The target is a HEAT repeat domain-containing protein from Paenibacillus.

Target sequence: MDSQPGSSVTYTEQHMELVRQGLRAIREYWQGANTVEKRSLLFCLDRYLDPYFGYELSFKEELIQLLERELFGCNVQIVKEDILQLLSEYASDRLDYLAEHLMDMDPELLPDAIYALGLTFNAAYLPIVTRFEQHEQPVVRAAATQALIELGRKQE

Starting nanobody, numbered sequentially along the chain: QVQLQESGGGLVQAGGSLRLSCAASGRISNDFRIGWFRQAPGKEREFVTAISVRGDWTNYADSVKGRFTISRDNAKNTAYLQMNSLKPEDTAVYYCAGRTKDRGDDTRNAYYWGQGTQVTVSS

Co-folded model of the target and the binder:
Amino acid sequence: MDSQPGSSVTYTEQHMELVRQGLRAIREYWQGANTVEKRSLLFCLDRYLDPYFGYELSFKEELIQLLERELFGCNVQIVKEDILQLLSEYASDRLDYLAEHLMDMDPELLPDAIYALGLTFNAAYLPIVTRFEQHEQPVVRAAATQALIELGRKQE
Amino acid sequence: QVQLQESGGGLVQAGGSLRLSCAASGRISNDFRIGWFRQAPGKEREFVTAISVRGDWTNYADSVKGRFTISRDNAKNTAYLQMNSLKPEDTAVYYCAGRTKDRGDDTRNAYYWGQGTQVTVSS
């Protein structure tokens, strides 16, 4: 993973102003954005969602729901990976759309999606995540096992 | 319970470089965000930089942008702070800080702090 600012997507004051304007502005920008622009917006959202910076987005729950739907929309894989990083870090106890559509998740993203559900700490997701404990891919099985621990399954 | 241990501090002349390390141990979750704060004598602790779980999102205080670089090695659960072009005003105790989600709190965050490592930049 490249951690250098000059070799990765960045955001500007204009992106910060867009986020401060609110969800309607974000949605409008997103619908017309290319991959680079989407990634810049997602990176900017990381700043505004991080509790350290002290911003309080009144539309946070609606933003999370929008991002859940975009996981199943027409976006390239790197954008969906960015979305999953935001969902894992900042979603509250509900990612119902992701859970309902988990069986349709792109295979390359499935471990990350399962991790995100685990980090809701919502026991309602135990049944859907349990279905992946016997998945054919070892990385998916490992993600399911870890997520089940987070969701409240006790270890001996 | 996560424990953070800083290393790499010391005395360096202005214009020099130092590399700090922060080793995390204990039960490390997949959502462990790492950052650095510093506290100069007589001043409040201030944000220096932070890096996301994947290592691809980095934020820097304006005072260190372009001079400091944060990175992480998730296989070792270690974050690094490369400090170049050091100035006397960078003199401070540098603290590694970690943030992770926590099941037992509505804020859903647990925070961890290292004990600090002294960086002294002489003119």

All structures and outcomes here are computed predictions, and none has been tested experimentally.

There is reason to expect that p.Asp31Ser, p.Arg33Asn, p.Ser52Arg and p.Trp57Gln together make binding much weaker than in the starting design, our first parent. In the binder's CDR1, Arg33 forms salt bridges with the target's Asp46 and Glu89, which short, neutral asparagine cannot replace. In CDR2, Gln57 loses tryptophan's contacts with the target's Leu42 and Leu86. The binder's new Arg52 reaches target Asp46, but apparently cannot compensate.

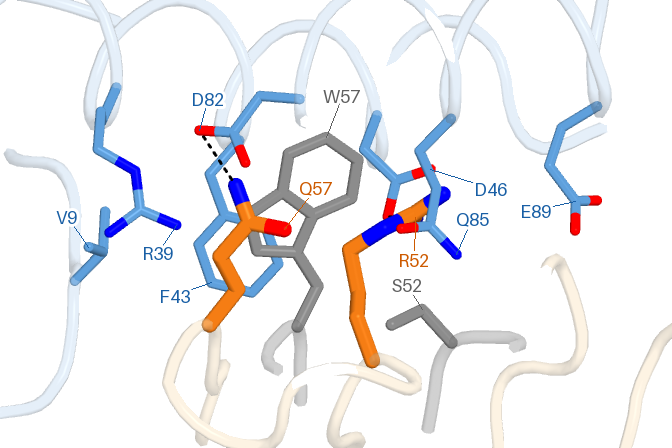
Binder edits p.Trp57Gln and p.Ser52Arg, with old side chains gray, new ones orange, and target residues including Phe43, Asp46 and Gln85 blue. The close-ups each come from a single predicted structure, whose polar contacts are dashed; the description keeps to bonds found in a majority of the models.

In simulations, the mutant carrying p.Arg99Trp and p.Arg108Asn, both in CDR3, is predicted to bind far less favorably than the parent. Trp99 still lies against the target's Pro51, but has no charge to sustain arginine's salt bridges with target Asp50 and Glu89, a likely cost. Asn108 trades a hydrogen bond to the target's Thr120 backbone for one to its Ser92 backbone.

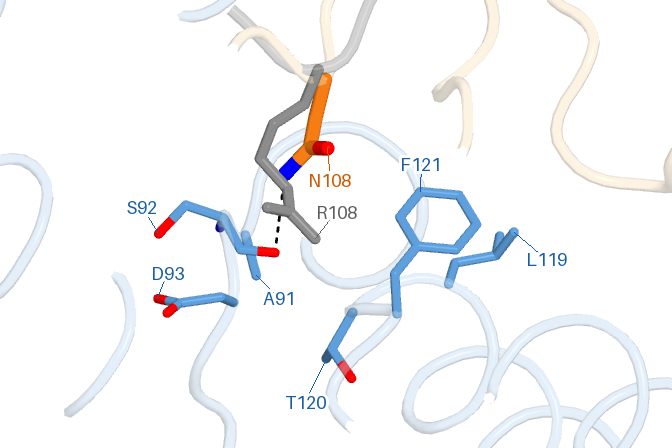
The p.Arg108Asn edit near the target's Ser92, Asp93 and Thr120.

If p.Arg54Tyr, p.Asp56Lys and p.Arg108Ser are applied, predicted binding drops sharply. Binder position 54 gives up a salt bridge with the target's Asp82 and hydrogen bonds to its Glu81 and Gln85, while Ser108 makes no lasting contact. The binder shifts, setting Tyr54 against target Tyr115 and Lys56 against target Asp112, seemingly a poor exchange.

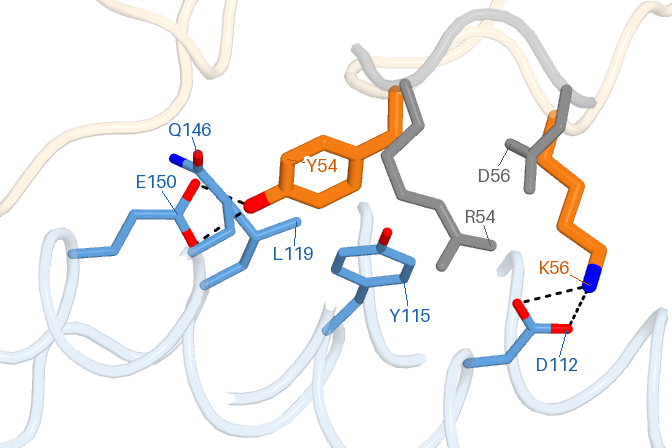
The p.Arg54Tyr and p.Asp56Lys edits near target Asp112 and Tyr115, with the old binder overlaid on the new pose.

The pair p.Asp31Ser and p.Asn109Tyr is worth a look, because it improves predicted binding. In CDR3, Asn109 only grazes the target's Pro51, whereas tyrosine rests against it and hydrogen-bonds to the backbone of target Glu89. A ring with a polar tip suits both jobs. Ser31 loosens its contact with target Leu119, so tyrosine is the likelier contributor. This mutant becomes the parent.

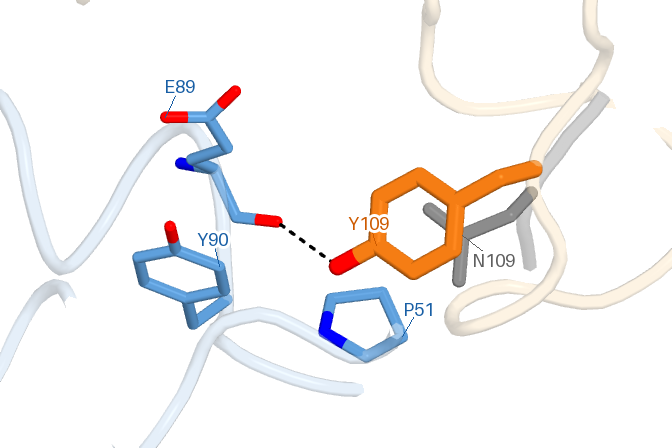
The p.Asn109Tyr edit beside the target's Pro51, Glu89 and Tyr90.

When introduced into this parent, p.Ser52Thr, p.Lys101Ile and p.Tyr109Trp impair modelled binding. All three positions keep touching the target but lose hydrogen bonds, which may explain the decline. Thr52 loses the bond to target Gln85, and Trp109 the one to target Glu89. In CDR3, isoleucine lacks the amino group with which Lys101 can bond to the backbone of the target's Ser88, Ala91 and Leu119.

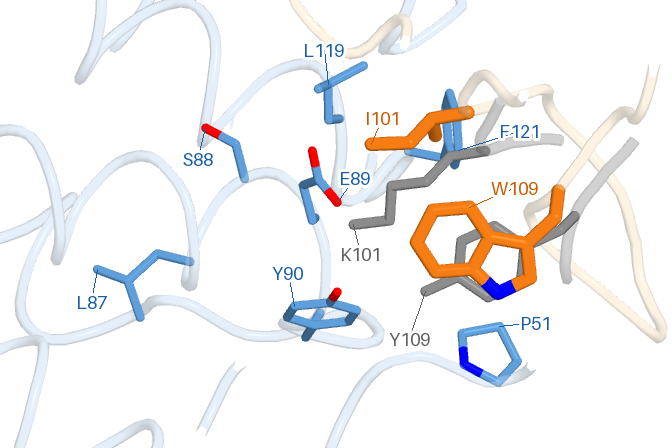
The p.Lys101Ile and p.Tyr109Trp edits among target Pro51, Ser88, Glu89 and Leu119.

Owing to p.Asn30Phe, p.Arg99Asn and p.Arg103Phe, the predicted complex weakens greatly. The pose moves, and binder position 99 again loses its salt bridges with the target's Asp50 and Glu89. Neither new ring settles in: Phe30 leaves target Tyr115, and Phe103 only brushes target Phe121, without arginine's hydrogen bond to the target's Glu150 backbone.

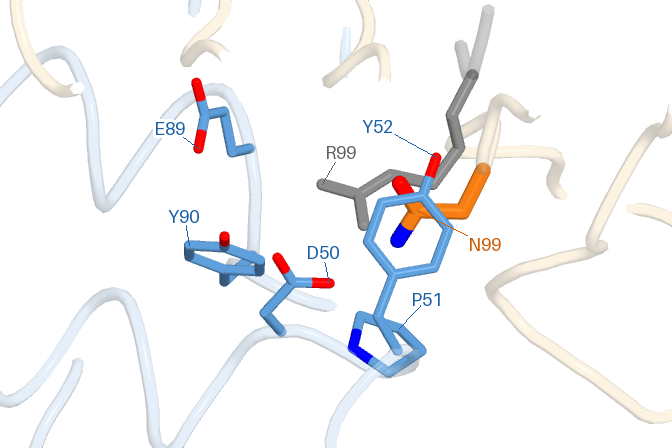
The p.Arg99Asn edit near the target's Asp50, Tyr52 and Glu89.

There is reason to expect that p.Trp57Leu with p.Gly104Asn makes binding weaker. Leu57 keeps the target's Phe43, Gln85 and Leu86 but no longer reaches its Leu42, Asp46 or Asp82. Binder position 104 has no steady contact either way. Reduced coverage could matter in this pose, though so could losing a flexible CDR3 glycine.

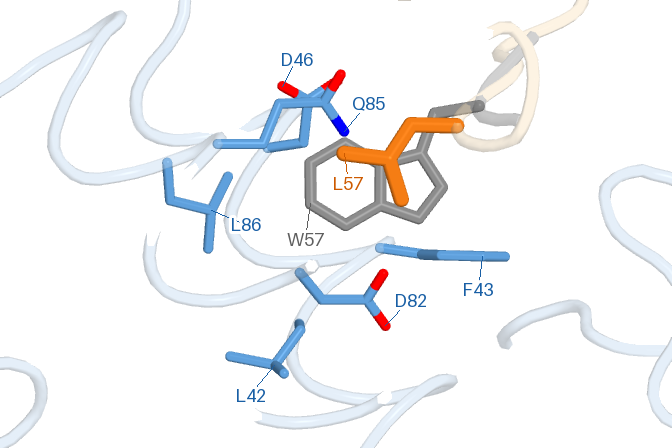
The p.Trp57Leu edit beside target Leu42, Phe43 and Leu86.

In simulations, the mutant with p.Asp102Ser, p.Asp106Glu and p.Tyr111His is predicted to bind about as favorably as the parent, which is retained. These CDR3 positions are peripheral here: 102 skims the target's Phe121, 106 stays clear, and 111 swaps a glancing contact with target Pro51 for one with target Tyr52.

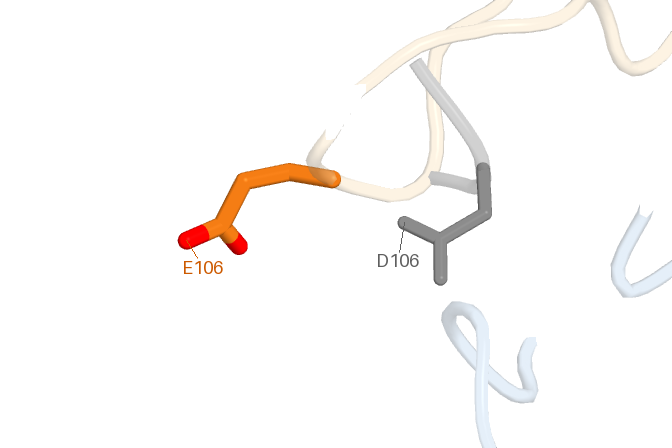
The p.Asp106Glu edit, with the old binder overlaid on the new pose and no target residue close enough to draw.

If p.Trp57Ser, p.Arg103His and p.Tyr111Asp are applied, predicted binding falls steeply. No reliable pose emerges, so the new contacts are unknown. One plausible problem is that tiny, polar serine cannot cover the target's Phe43 and Leu86 as the binder's Trp57 does.

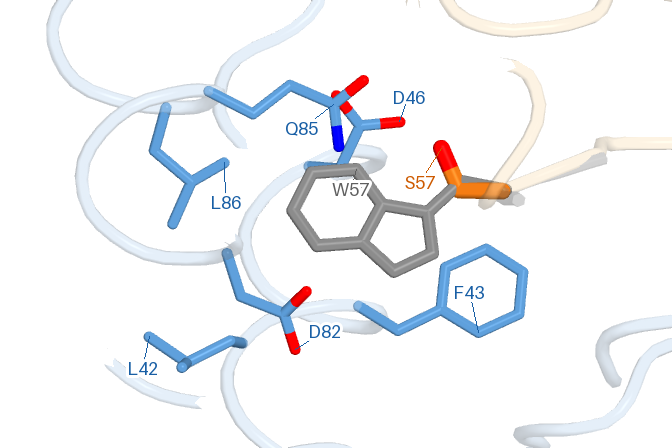
The p.Trp57Ser edit overlaid on the parent's pose, near target Phe43 and Leu86.

The combination of p.Ser31Asn, p.Val53Ser, p.Trp57Leu and p.Arg103Pro is worth a look, because it improves computed binding. In a shifted pose, Asn31 meets the target's Tyr115 and Leu119, and Ser53 hydrogen-bonds to target Gln85, which valine's side chain cannot do. Pro103 rests on target Phe121 and Arg153, and the binder's Asp102 now pairs with that arginine. Leu57, earlier part of a weaker mutant, still covers target Phe43 and Leu86, so its value seems to depend on context. All four edits pass into the new parent.

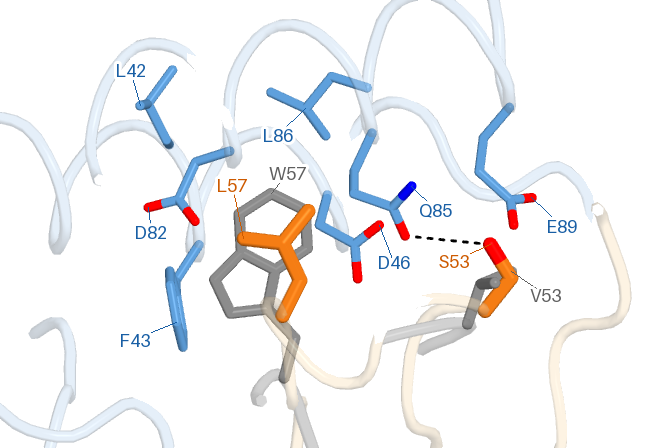
The p.Trp57Leu and p.Val53Ser edits near target Phe43, Gln85 and Leu86.

When introduced together, p.Lys101Asn, p.Asp102Tyr and p.Tyr109Asp severely impair predicted binding. Asn101 appears too short for lysine's hydrogen bonds to the target backbone, and Tyr102 touches target Arg153 without a salt bridge. Asp109 loses the bond to target Glu89 and brings negative charge to an already acidic area.

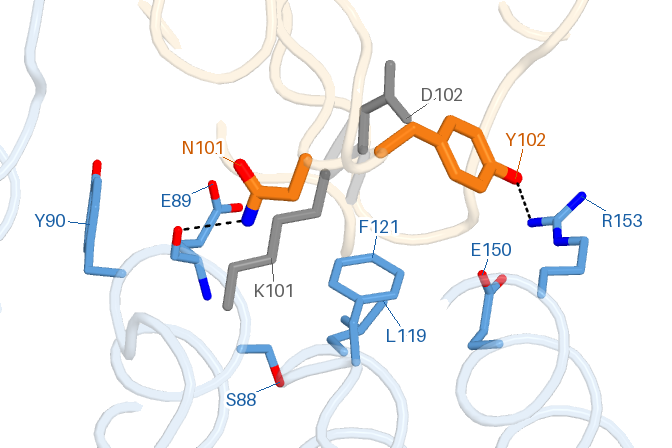
The p.Lys101Asn and p.Asp102Tyr edits near target Ser88, Phe121 and Arg153.

Owing to p.Asp56Glu, p.Arg99Lys, p.Asp102Glu and p.Tyr111Trp, the modelled complex weakens greatly. Every charge is preserved, but geometry is not. Lys99 holds the target's Asp50 while losing its Glu89 and Tyr90, and Glu102 loses target Arg153. Glu56 still faces a like charge in target Asp82, and Trp111 remains peripheral.

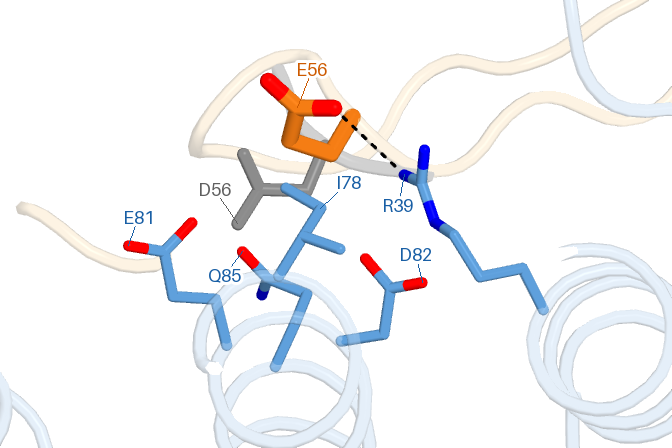
The p.Asp56Glu edit near the target's Glu81 and Asp82.

There is reason to expect that p.Asn30Ser, p.Thr58Ala, p.Asp105Ser and p.Arg108Gly make binding weaker. Little changes at the first three binder positions. Gly108, however, loses arginine's contact and hydrogen bond with the target's Ser92, and the binder's Ser52 lets go of target Gln85. Either loss could contribute.

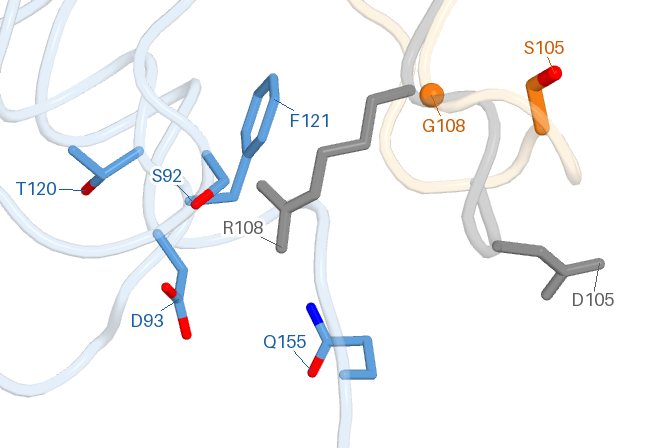
The p.Arg108Gly and p.Asp105Ser edits, with target Ser92, Phe121 and Gln155.

In simulations, the mutant with p.Asp102Leu, p.Pro103Lys and p.Tyr109Phe is predicted to bind less favorably than the parent. Leu102 and Lys103 both lose the target's Arg153. Phe109 keeps its ring against target Pro51 but, lacking a hydroxyl, drops the hydrogen bond to target Glu89. Hydrophobic contact alone seems a poor substitute.

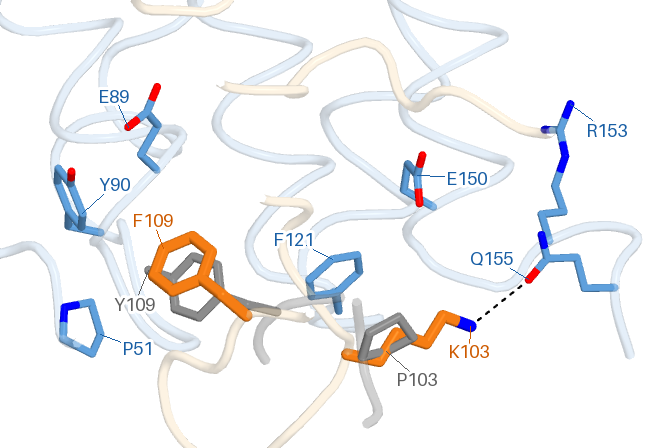
The p.Pro103Lys and p.Tyr109Phe edits near target Pro51, Glu89 and Arg153.

If p.Ser29Pro, p.Phe32Leu and p.Asp56Arg are applied, predicted binding goes up. The parent's Asp56 sits near two like charges, the target's Glu81 and Asp82. Arginine replaces that repulsion with a salt bridge to Glu81 and also lies along target Gln85. This is the most evident explanation, although Pro29 and Leu32, which make no steady contact, might help shape CDR1. This mutant becomes the parent.

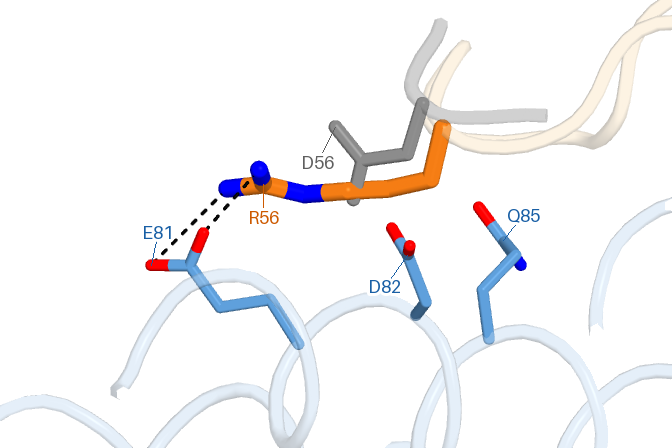
The p.Asp56Arg edit beside target Glu81, Asp82 and Gln85.

The pair p.Arg99Lys and p.Pro103Arg is worth a look, because it impairs predicted binding while adding positive charge. Lys99 again bridges only the target's Asp50, where arginine's broad head also engages its Glu89. Arg103 regains a hydrogen bond to the target's Glu150 backbone, but both it and the binder's Asp102 lose target Arg153. The parent stays.

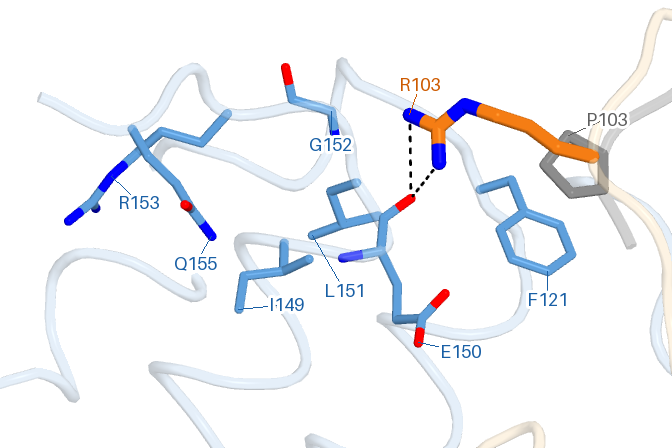
The p.Pro103Arg edit near target Phe121, Glu150 and Arg153.

The best design is therefore the mutant that introduced p.Ser29Pro, p.Phe32Leu and p.Asp56Arg, which also inherits Asn31, Ser53, Leu57, Pro103 and Tyr109. Its interface is confidently modelled, and it is predicted to bind far better than the starting nanobody.

Its sequence is: QVQLQESGGGLVQAGGSLRLSCAASGRIPNNLRIGWFRQAPGKEREFVTAISSRGRLTNYADSVKGRFTISRDNAKNTAYLQMNSLKPEDTAVYYCAGRTKDPGDDTRYAYYWGQGTQVTVSS

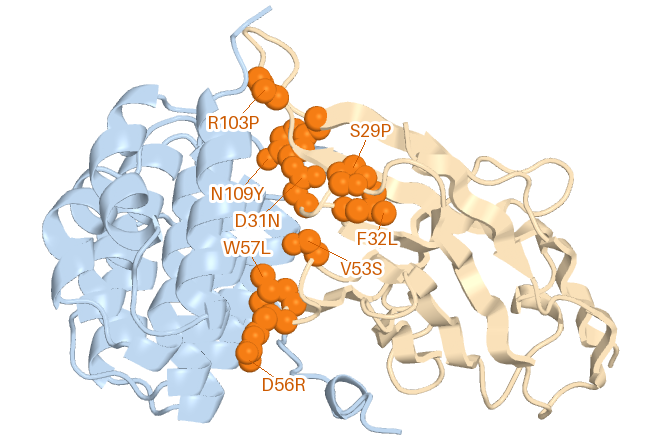
The final complex, with the target pale blue, the binder pale orange, and side chains that differ from the start as orange spheres.

Since every mutant combines edits, lessons about single positions are inferences. The predictions favor arginines at binder positions 33 and 99 for the target's Asp46, Asp50 and Glu89, and another at 56 for its Glu81. They favor Lys101 for reaching the target backbone, and Tyr109 for combining a ring against target Pro51 with a hydrogen bond.

Around that core, they favor a sizeable hydrophobic side chain at binder position 57 over the target's Phe43 and Leu86, serines at 52 and 53 for target Gln85, and Asp102 with Pro103 beside target Arg153. The binder's framework residues Phe37 and Phe47, never varied, cover target Tyr52. The predictions disfavor an acid at binder position 56, polar residues at 57, lysine in place of Arg99, and swaps at 101 or 109 that keep the contact but sacrifice the hydrogen bonds.